Editing a nanobody against acyl carrier protein

The target is an acyl carrier protein from Pseudomonadota: MSESDRLVPKLVSLLEDFTQDWDRDSEAPMTRDTKLLADLGFESIDIIQLLVAIEQDITHKKVPFDQLLMSKGRYVDDLSIGQIADFLAQHTA

The starting nanobody, numbered sequentially along its chain, is: DVQLVESGGGLVQPGGSLRLSCAASESISDIEFLAWYRQGPGEQRELVAVIFQGGLSLYADSVKGRFTISRDNAKNMVYLLMSNLRPEDTAVYYCNRIDGGPWGQGTQVTVSS

A model of the two together, with the target as the first chain:
């Protein structure tokens, strides 16, 4: 089981708390393929509060999230839980 | 402790512009996320714009294309340039770091016809 795979349940738990008051289908399970904007109804700016929560609750240290949010000088269109987990696994020891 | 003091609000007509300022008591160079929030009448405070330590800026959909956040680390200032203002932008605007800190008094922006 990869470190990324171990991170997915932690991210799901955090996202369930983060979105508990949102107008979404809570019966649909969150998976590695679940996208923040398309599936969970995030605005782009909501991502920042999530990133702070990840640093506080999961990594317990700063992570270079500007690298996650930008690819080759362009803002990414969306992020999946799996993409976040893979990124965290690469930047945490 | 970084204290952040907002200024520059006022009464403007729809379509007008304002620049809000946020003066920090200490260096902001190492603060990862600096932000502007706003709170309209009877509403909860909402995040409007954020600027990363590295200069990346993100905006709420409601203000994208009209507002610009910037930071001047040499002067310990954060700015919000607001253009094409609408009545729904009427709010008290606050500057803070995203990971917490005491809220200032804010600066009132009123957009009225």
């Amino acid at each position: 089981m990869s470190e990324s795979d171990r991170l997915v349940p932690k991210l799901v738990s955090l996202l369930e708390d983060f979105t508990q008051d949102w107008d979404r289908d809570s019966e649909a399970p969150m998976t590695r393929d679940t996208k923040l904007l398309a599936d969970l109804g995030f605005e782009s700016i909501d991502i920042i509060q999530l990133l702070v929560a990840i640093e506080q609750d999961i990594t317990h240290k700063k992570v270079p999230f500007d690298q996650l949010l930008m690819s080759k000088g362009r803002y990414v269109d969306d992020l999946s839980i799996g993409q976040i987990a893979d990124f965290l696994a690469q930047h945490t020891a | 402790d970084v204290q952040l003091v907002e200024s520059g609000g006022g009464l403007v007509q729809p379509g007008g512009s304002l620049r809000l300022s946020c003066a920090a008591s200490e260096s902001i160079s190492d603060i990862e996320f600096l932000a502007w929030y706003r709170q309209g009448p009877g509403e909860q405070r909402e995040l409007v714009a954020v600027i990363f330590q590295g200069g990346l800026s993100l905006y709420a959909d409601s203000v994208k294309g009209r507002f610009t956040i910037s930071r001047d680390n040499a002067k310990n200032m954060v700015y919000l340039l607001m253009s094409n203002l609408r009545p729904e932008d009427t709010a008290v605007y606050y500057c803070n770091r995203i990971d917490g800190g005491p809220w200032g008094q804010g600066t009132q922006v009123t957009v009225s016809s």

All structures and binding changes described here are computational predictions, not experimental observations.

Round 1 tries L58V in the nanobody's CDR2 loop, where the leucine rests against the target's I48 and Y75. The edit likely favors complex formation, and it replaces the starting design as the baseline, the design that later edits build on and are compared with. The valine gives up Y75 and settles against S44, I45 and I48 on a target helix. Nearby, the binder's L47 picks up target Q49, while its V50 loses target I45 and its I98 loses target I48. A compact, branched hydrophobic side chain seems to fit this helix better than the longer leucine.

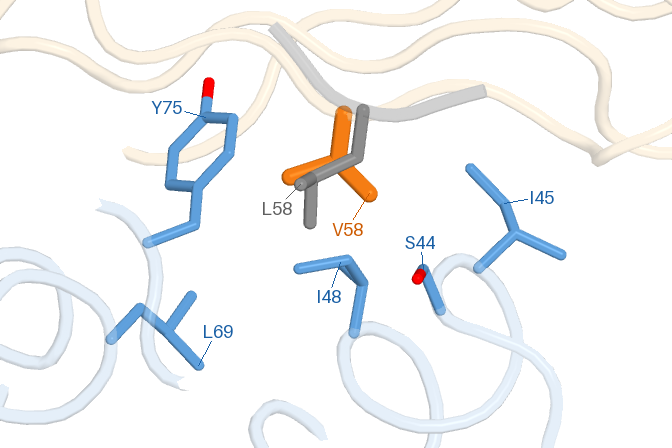
L58V with target residues S44, I45, I48, L69 and Y75, showing the old side chain in gray, the new one in orange and the target's residues in blue. Here and below, any dashes link polar atoms that lie close in one sampled model; the description keeps to bonds found in a majority of the models.

Round 2 combines Y59D+I98S. In the baseline, Y59 of CDR2 only grazes target S44 and I45, and I98 of CDR3 leans on target V52. Following these edits, the complex is predicted to be far less stable, and both are dropped. The variant has no reliably modelled binding position, so there are no new contacts to read. Serine may give up a useful hydrophobic contact, or the added negative charge may be unwelcome, but the two effects cannot be separated.

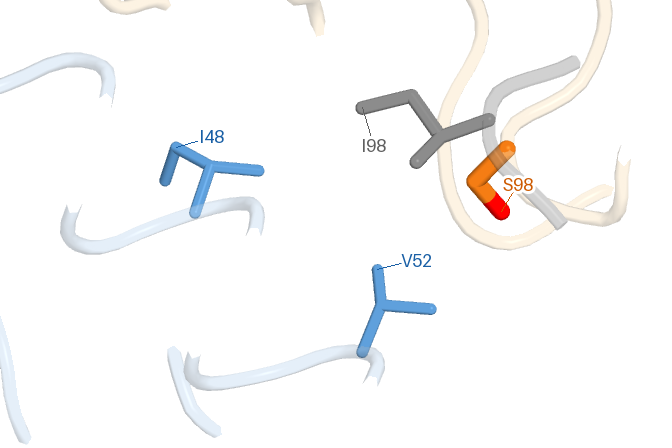
I98S with target residues I48 and V52, with the variant laid onto the earlier design's pose.

Round 3 makes L56Y in CDR2, replacing a leucine that touches target D66, L69, M70 and Y75. The L56Y form is predicted to perform on a par with the baseline, so leucine stays. The tyrosine keeps only M70 and Y75, and the contacts of CDR1 shift. Binder E32 gains a hydrogen bond to the backbone of target D66, though it also nears that residue's negative charge. Binder F33 trades target V52 for L69, and binder D30 and E32 both let go of target K62. These gains and losses may roughly cancel.

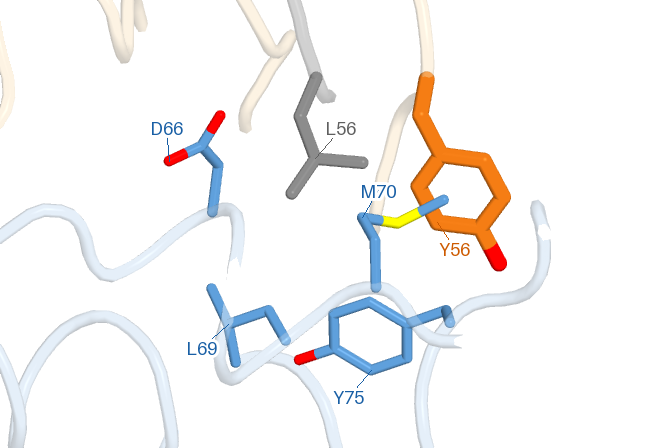
L56Y with target residues D66, L69, M70 and Y75.

Round 4 tests V50W, at a CDR2 valine that sits against target I48. The edit is expected to make for a far worse binder, and it is not kept. No dependable arrangement of the complex emerges. Tryptophan is much larger than valine, so a reasonable guess is that its double ring cannot fit against the target helix without disturbing the neighboring contacts.

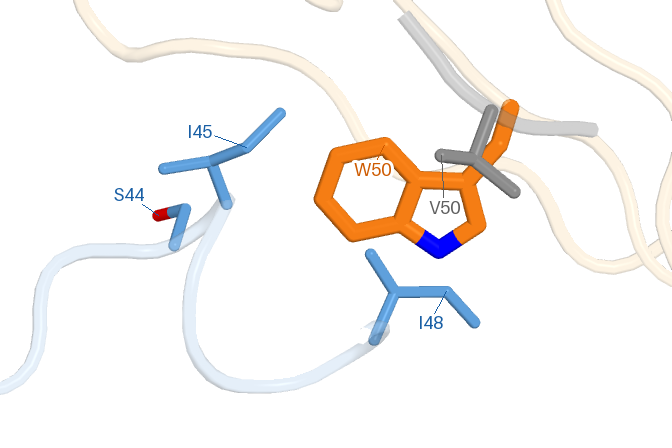
V50W with target residues S44, I45 and I48.

Round 5 is Y59F, which removes the hydroxyl from the binder tyrosine that skims target S44 and I45. Taken alone, this variant may well bind about as tightly as the baseline, according to the prediction, and the tyrosine is retained. Phenylalanine makes the same faint contact, which suggests that the hydroxyl contributes little at the edge of the interface.

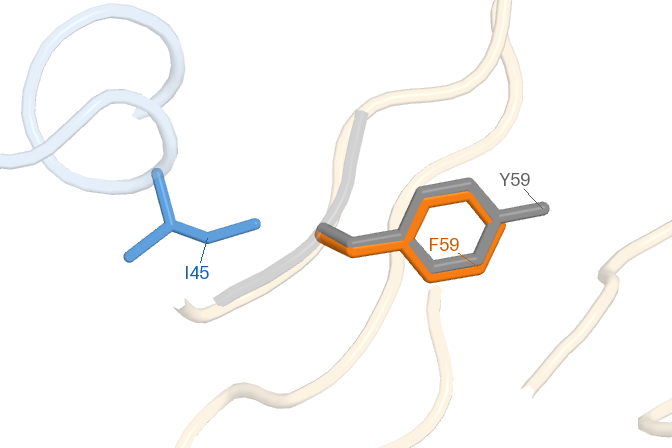
Y59F with target residue I45.

Round 6 pairs two CDR2 edits, F52M+S57T. The binder's F52 lies against target I48, F65, D66 and L69, while S57 forms a backbone hydrogen bond with target Y75. In the model, the pair likely favors complex formation, and both edits join L58V in the baseline. Methionine keeps F65, D66 and L69 but leaves I48, threonine preserves the backbone bond, and binder V50 regains target I45. A flexible methionine may settle into this mostly hydrophobic patch more easily than a rigid ring, and the branched threonine may steady its stretch of backbone. Neither edit is tested alone, so the credit belongs to the pair.

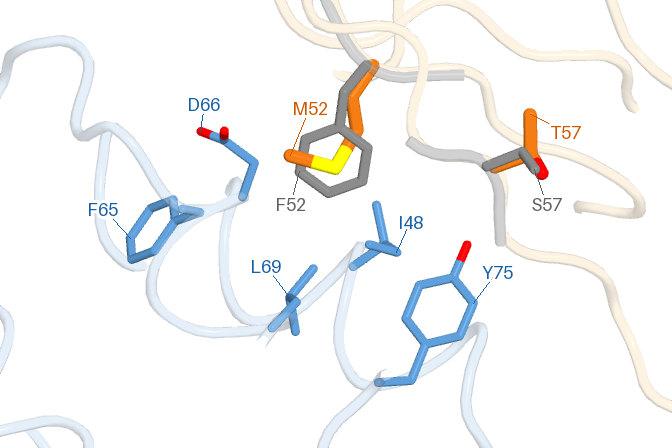
F52M+S57T with target residues I48, F65, D66, L69 and Y75.

Round 7 tries M52F+V58H. The binder's methionine touches target F65, D66 and L69, and its valine touches target S44, I45 and I48. Following the two edits, the computed complex is much less stable, so the baseline stands. The nanobody cannot be placed on the target with any confidence. Since earlier baselines accommodate phenylalanine at position 52, suspicion falls on histidine, a larger and more polar group where valine meets two isoleucines. This round does not isolate it, however.

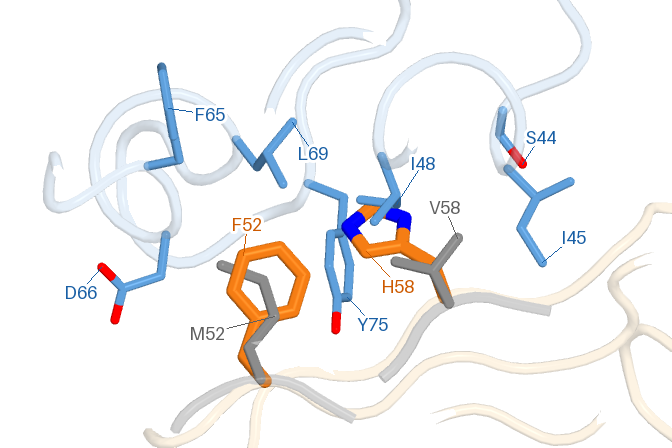
M52F+V58H with target residues S44, I45, I48, F65, D66, L69 and Y75.

Round 8 makes Y59R, putting a positive charge where the binder's tyrosine brushes target S44 and I45. Against the target, the Y59R form performs about as well as the baseline in the prediction, and it is not adopted. Arginine stays just as marginal and finds no salt bridge. A charged side chain probably has little to offer unless it can reach a partner.

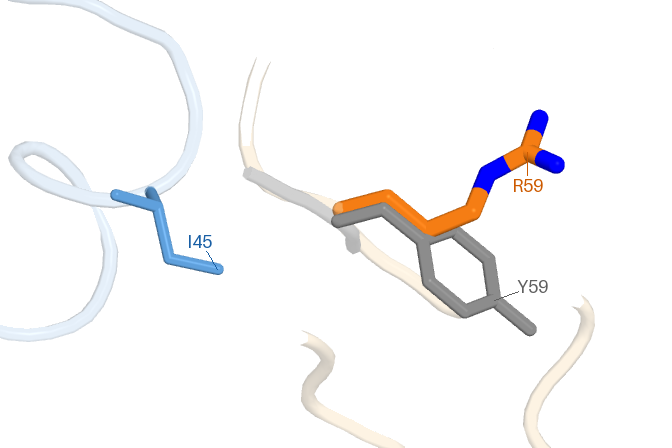
Y59R with target residue I45.

Round 9 turns to CDR3 with I98V, trimming one carbon from an isoleucine that contacts target V52. The edit makes for a better predicted binder and is carried into the baseline. Although smaller, the valine touches target I48 as well as V52. It is still hydrophobic and branched, and its shorter reach may let the loop sit closer to the helix. Shrinking a side chain does not always shrink its set of partners.

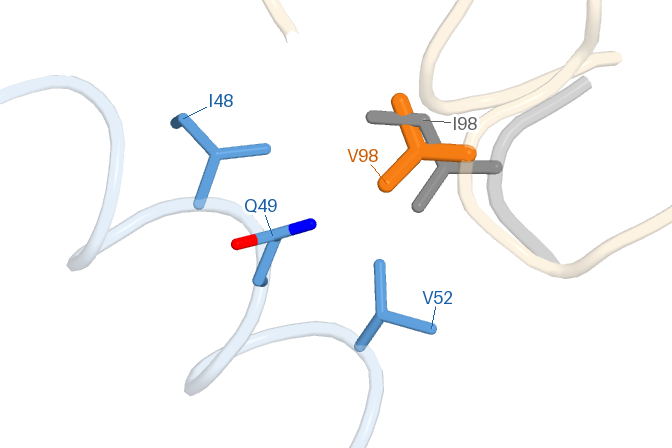
I98V with target residues I48, Q49 and V52.

Round 10 tests F33E in CDR1, where the aromatic ring covers target I48 and V52. On its own, this variant is predicted to bind less tightly than the baseline, and phenylalanine stays. The glutamate forms a salt bridge with target K62 and touches target F65. Elsewhere, binder L47 gains target I48 and binder E32 moves away from the like charge of target E55, but binder D30 loses its backbone hydrogen bond to K62. The better charge pairing apparently does not repay the loss of that bond and of the ring's hydrophobic contacts.

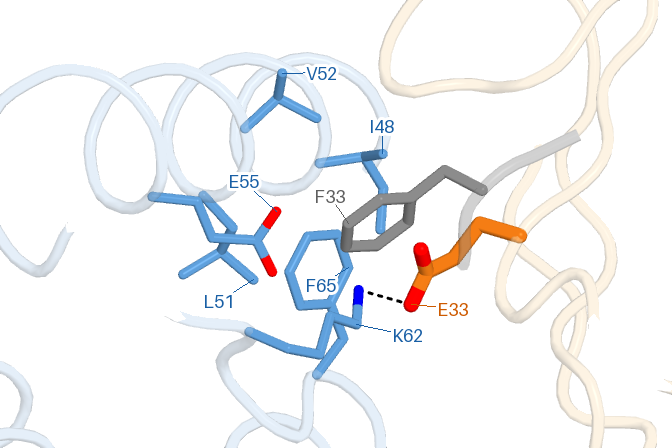
F33E with target residues I48, L51, V52, E55, K62 and F65.

Round 11 is T57V, which swaps a hydroxyl for a methyl on the binder residue whose backbone bonds to target Y75. The edit likely leaves modelled complex formation unaffected, and threonine remains. Valine makes the same hydrogen bond. Because that bond uses the main chain, the side-chain hydroxyl appears to be dispensable.

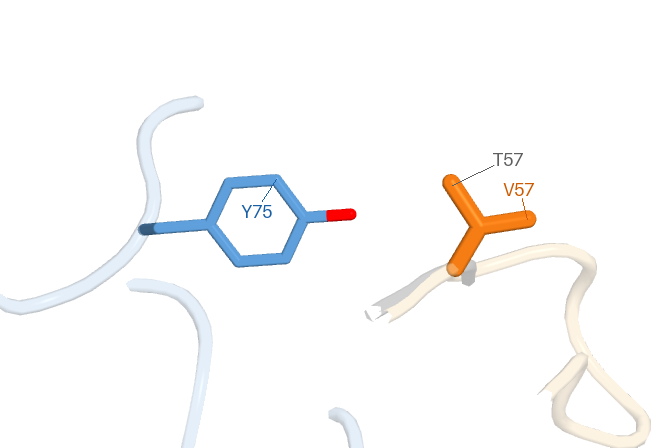
T57V with target residue Y75.

Round 12 makes V58S, at the binder valine nestled against target S44, I45 and I48. Following V58S, the complex is expected to be far less stable, so valine is kept. Serine holds on to I48 alone, and binder V98 loses its own contact with that target residue. Small size is evidently not enough here. Taken with the leucine and histidine variants, the result suggests that position 58 needs a side chain that is both compact and hydrophobic.

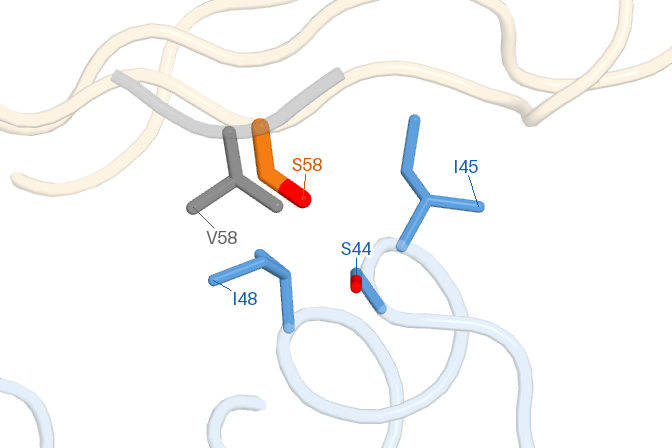
V58S with target residues S44, I45 and I48.

Round 13 tries D30S in CDR1, where the aspartate makes a backbone hydrogen bond to target K62. The D30S form is computed to perform on a level with the baseline, which stays as it is. Serine keeps the bond. An aspartate near a lysine might look like an important charge pair, but removing the charge seems to cost little.

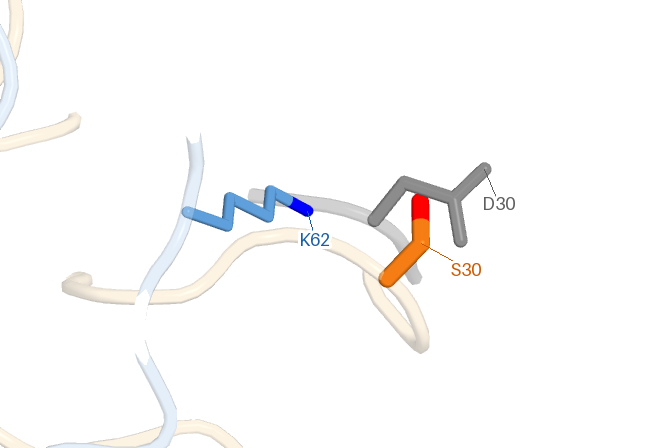
D30S with target residue K62.

Round 14 tests Q53L, at a CDR2 glutamine in only light contact with target K62. Against the target, the edit is predicted to make for a worse binder, and it is set aside. Leucine finds no lasting partner on the target. A polar residue may be better suited beside the lysine, but so small a change in contacts does not really explain the result.

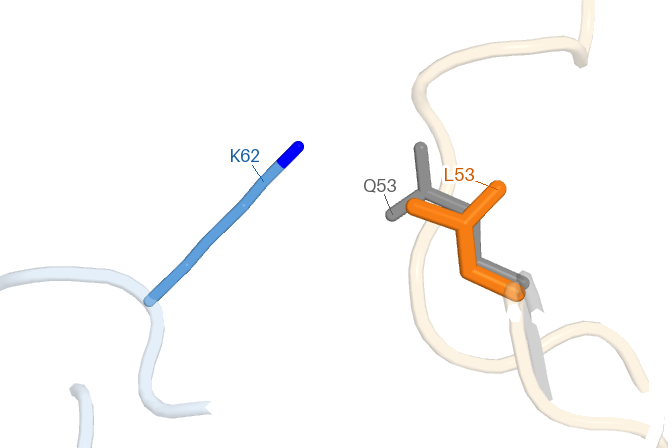
Q53L with target residue K62.

Round 15 combines V50W+Q53D. The binder's V50 now rests on target I45 and I48, and its Q53 just reaches target K62. The prediction is that this variant may well bind far less tightly than the baseline, and neither edit is kept. Tryptophan touches both isoleucines and hydrogen bonds to the backbone of I45, while aspartate forms a salt bridge with K62. Meanwhile, binder D30 loses its bond to K62, binder L47 loses target Q49, and binder M52 loses target L69. The bulky ring may be prying the surrounding interface apart, which would agree with round 4, although the effect of Q53D alone is unknown.

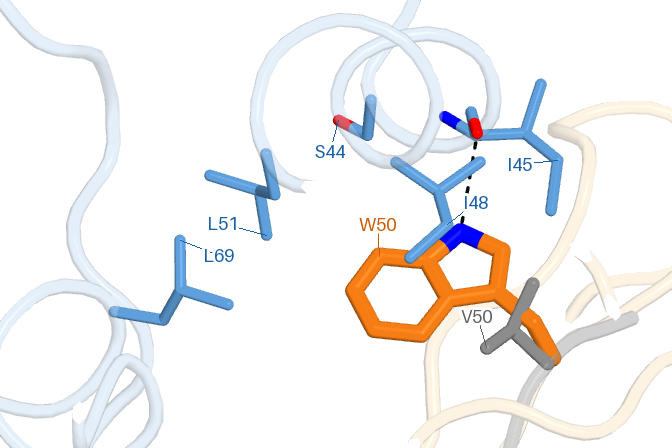
V50W with target residues S44, I45, I48, L51 and L69.

Round 16 makes D30G, removing the side chain from the binder residue whose backbone bonds to target K62. The edit likely leaves predicted complex formation about the same, and aspartate stays. Glycine preserves the hydrogen bond just as serine does, which supports the idea that this position contributes through its main chain.

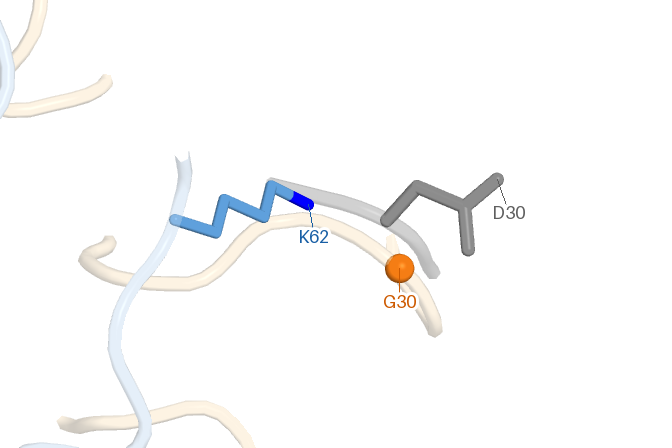
D30G with target residue K62.

The best design overall is the baseline reached in round 9, carrying F52M+S57T+L58V+I98V. It is predicted to bind far better than the starting nanobody, and its interface is modelled with confidence.

Its sequence is: DVQLVESGGGLVQPGGSLRLSCAASESISDIEFLAWYRQGPGEQRELVAVIMQGGLTVYADSVKGRFTISRDNAKNMVYLLMSNLRPEDTAVYYCNRVDGGPWGQGTQVTVSS

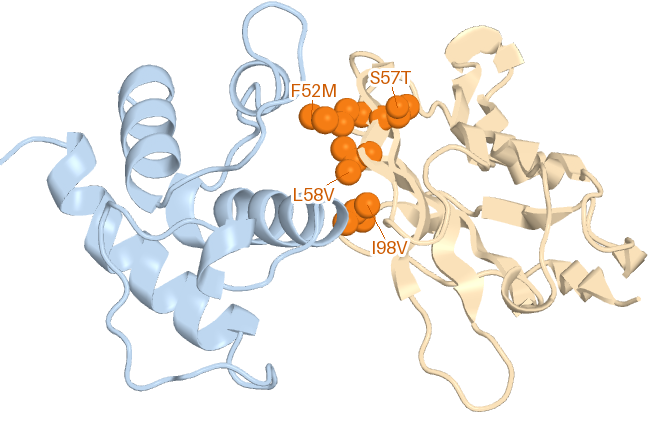
The whole final complex, with the target in pale blue, the binder in pale orange and the side chains that differ from the start as orange spheres.

For this target, the predictions favor a close hydrophobic fit against the helix bearing I45, I48 and V52. On the binder, that means compact valines at positions 50, 58 and 98, together with the ring of F33 and the framework residue L47. A neighboring target patch, made of F65, D66, L69, M70 and Y75, is covered by the binder's M52 and L56. Methionine at 52 is favored as part of a pair with threonine at 57, and position 56 accepts either leucine or tyrosine.

Around this core, binder positions 30, 57 and 61 make backbone hydrogen bonds to target K62, Y75 and E43, respectively. Position 30 tolerates serine or glycine and position 57 tolerates valine, while 61 is untested. At the binder's rim, position 59 takes phenylalanine or arginine with little predicted effect, but position 53 does better with glutamine than with leucine.

The predictions argue against tryptophan's bulk at binder position 50 and against polar or charged replacements at 33 and 58, and possibly at 98. Both variants that gain a salt bridge to target K62 lose other contacts and are predicted to bind worse. What the predictions favor is keeping the hydrophobic core intact and refining its shape with modest changes in side-chain size.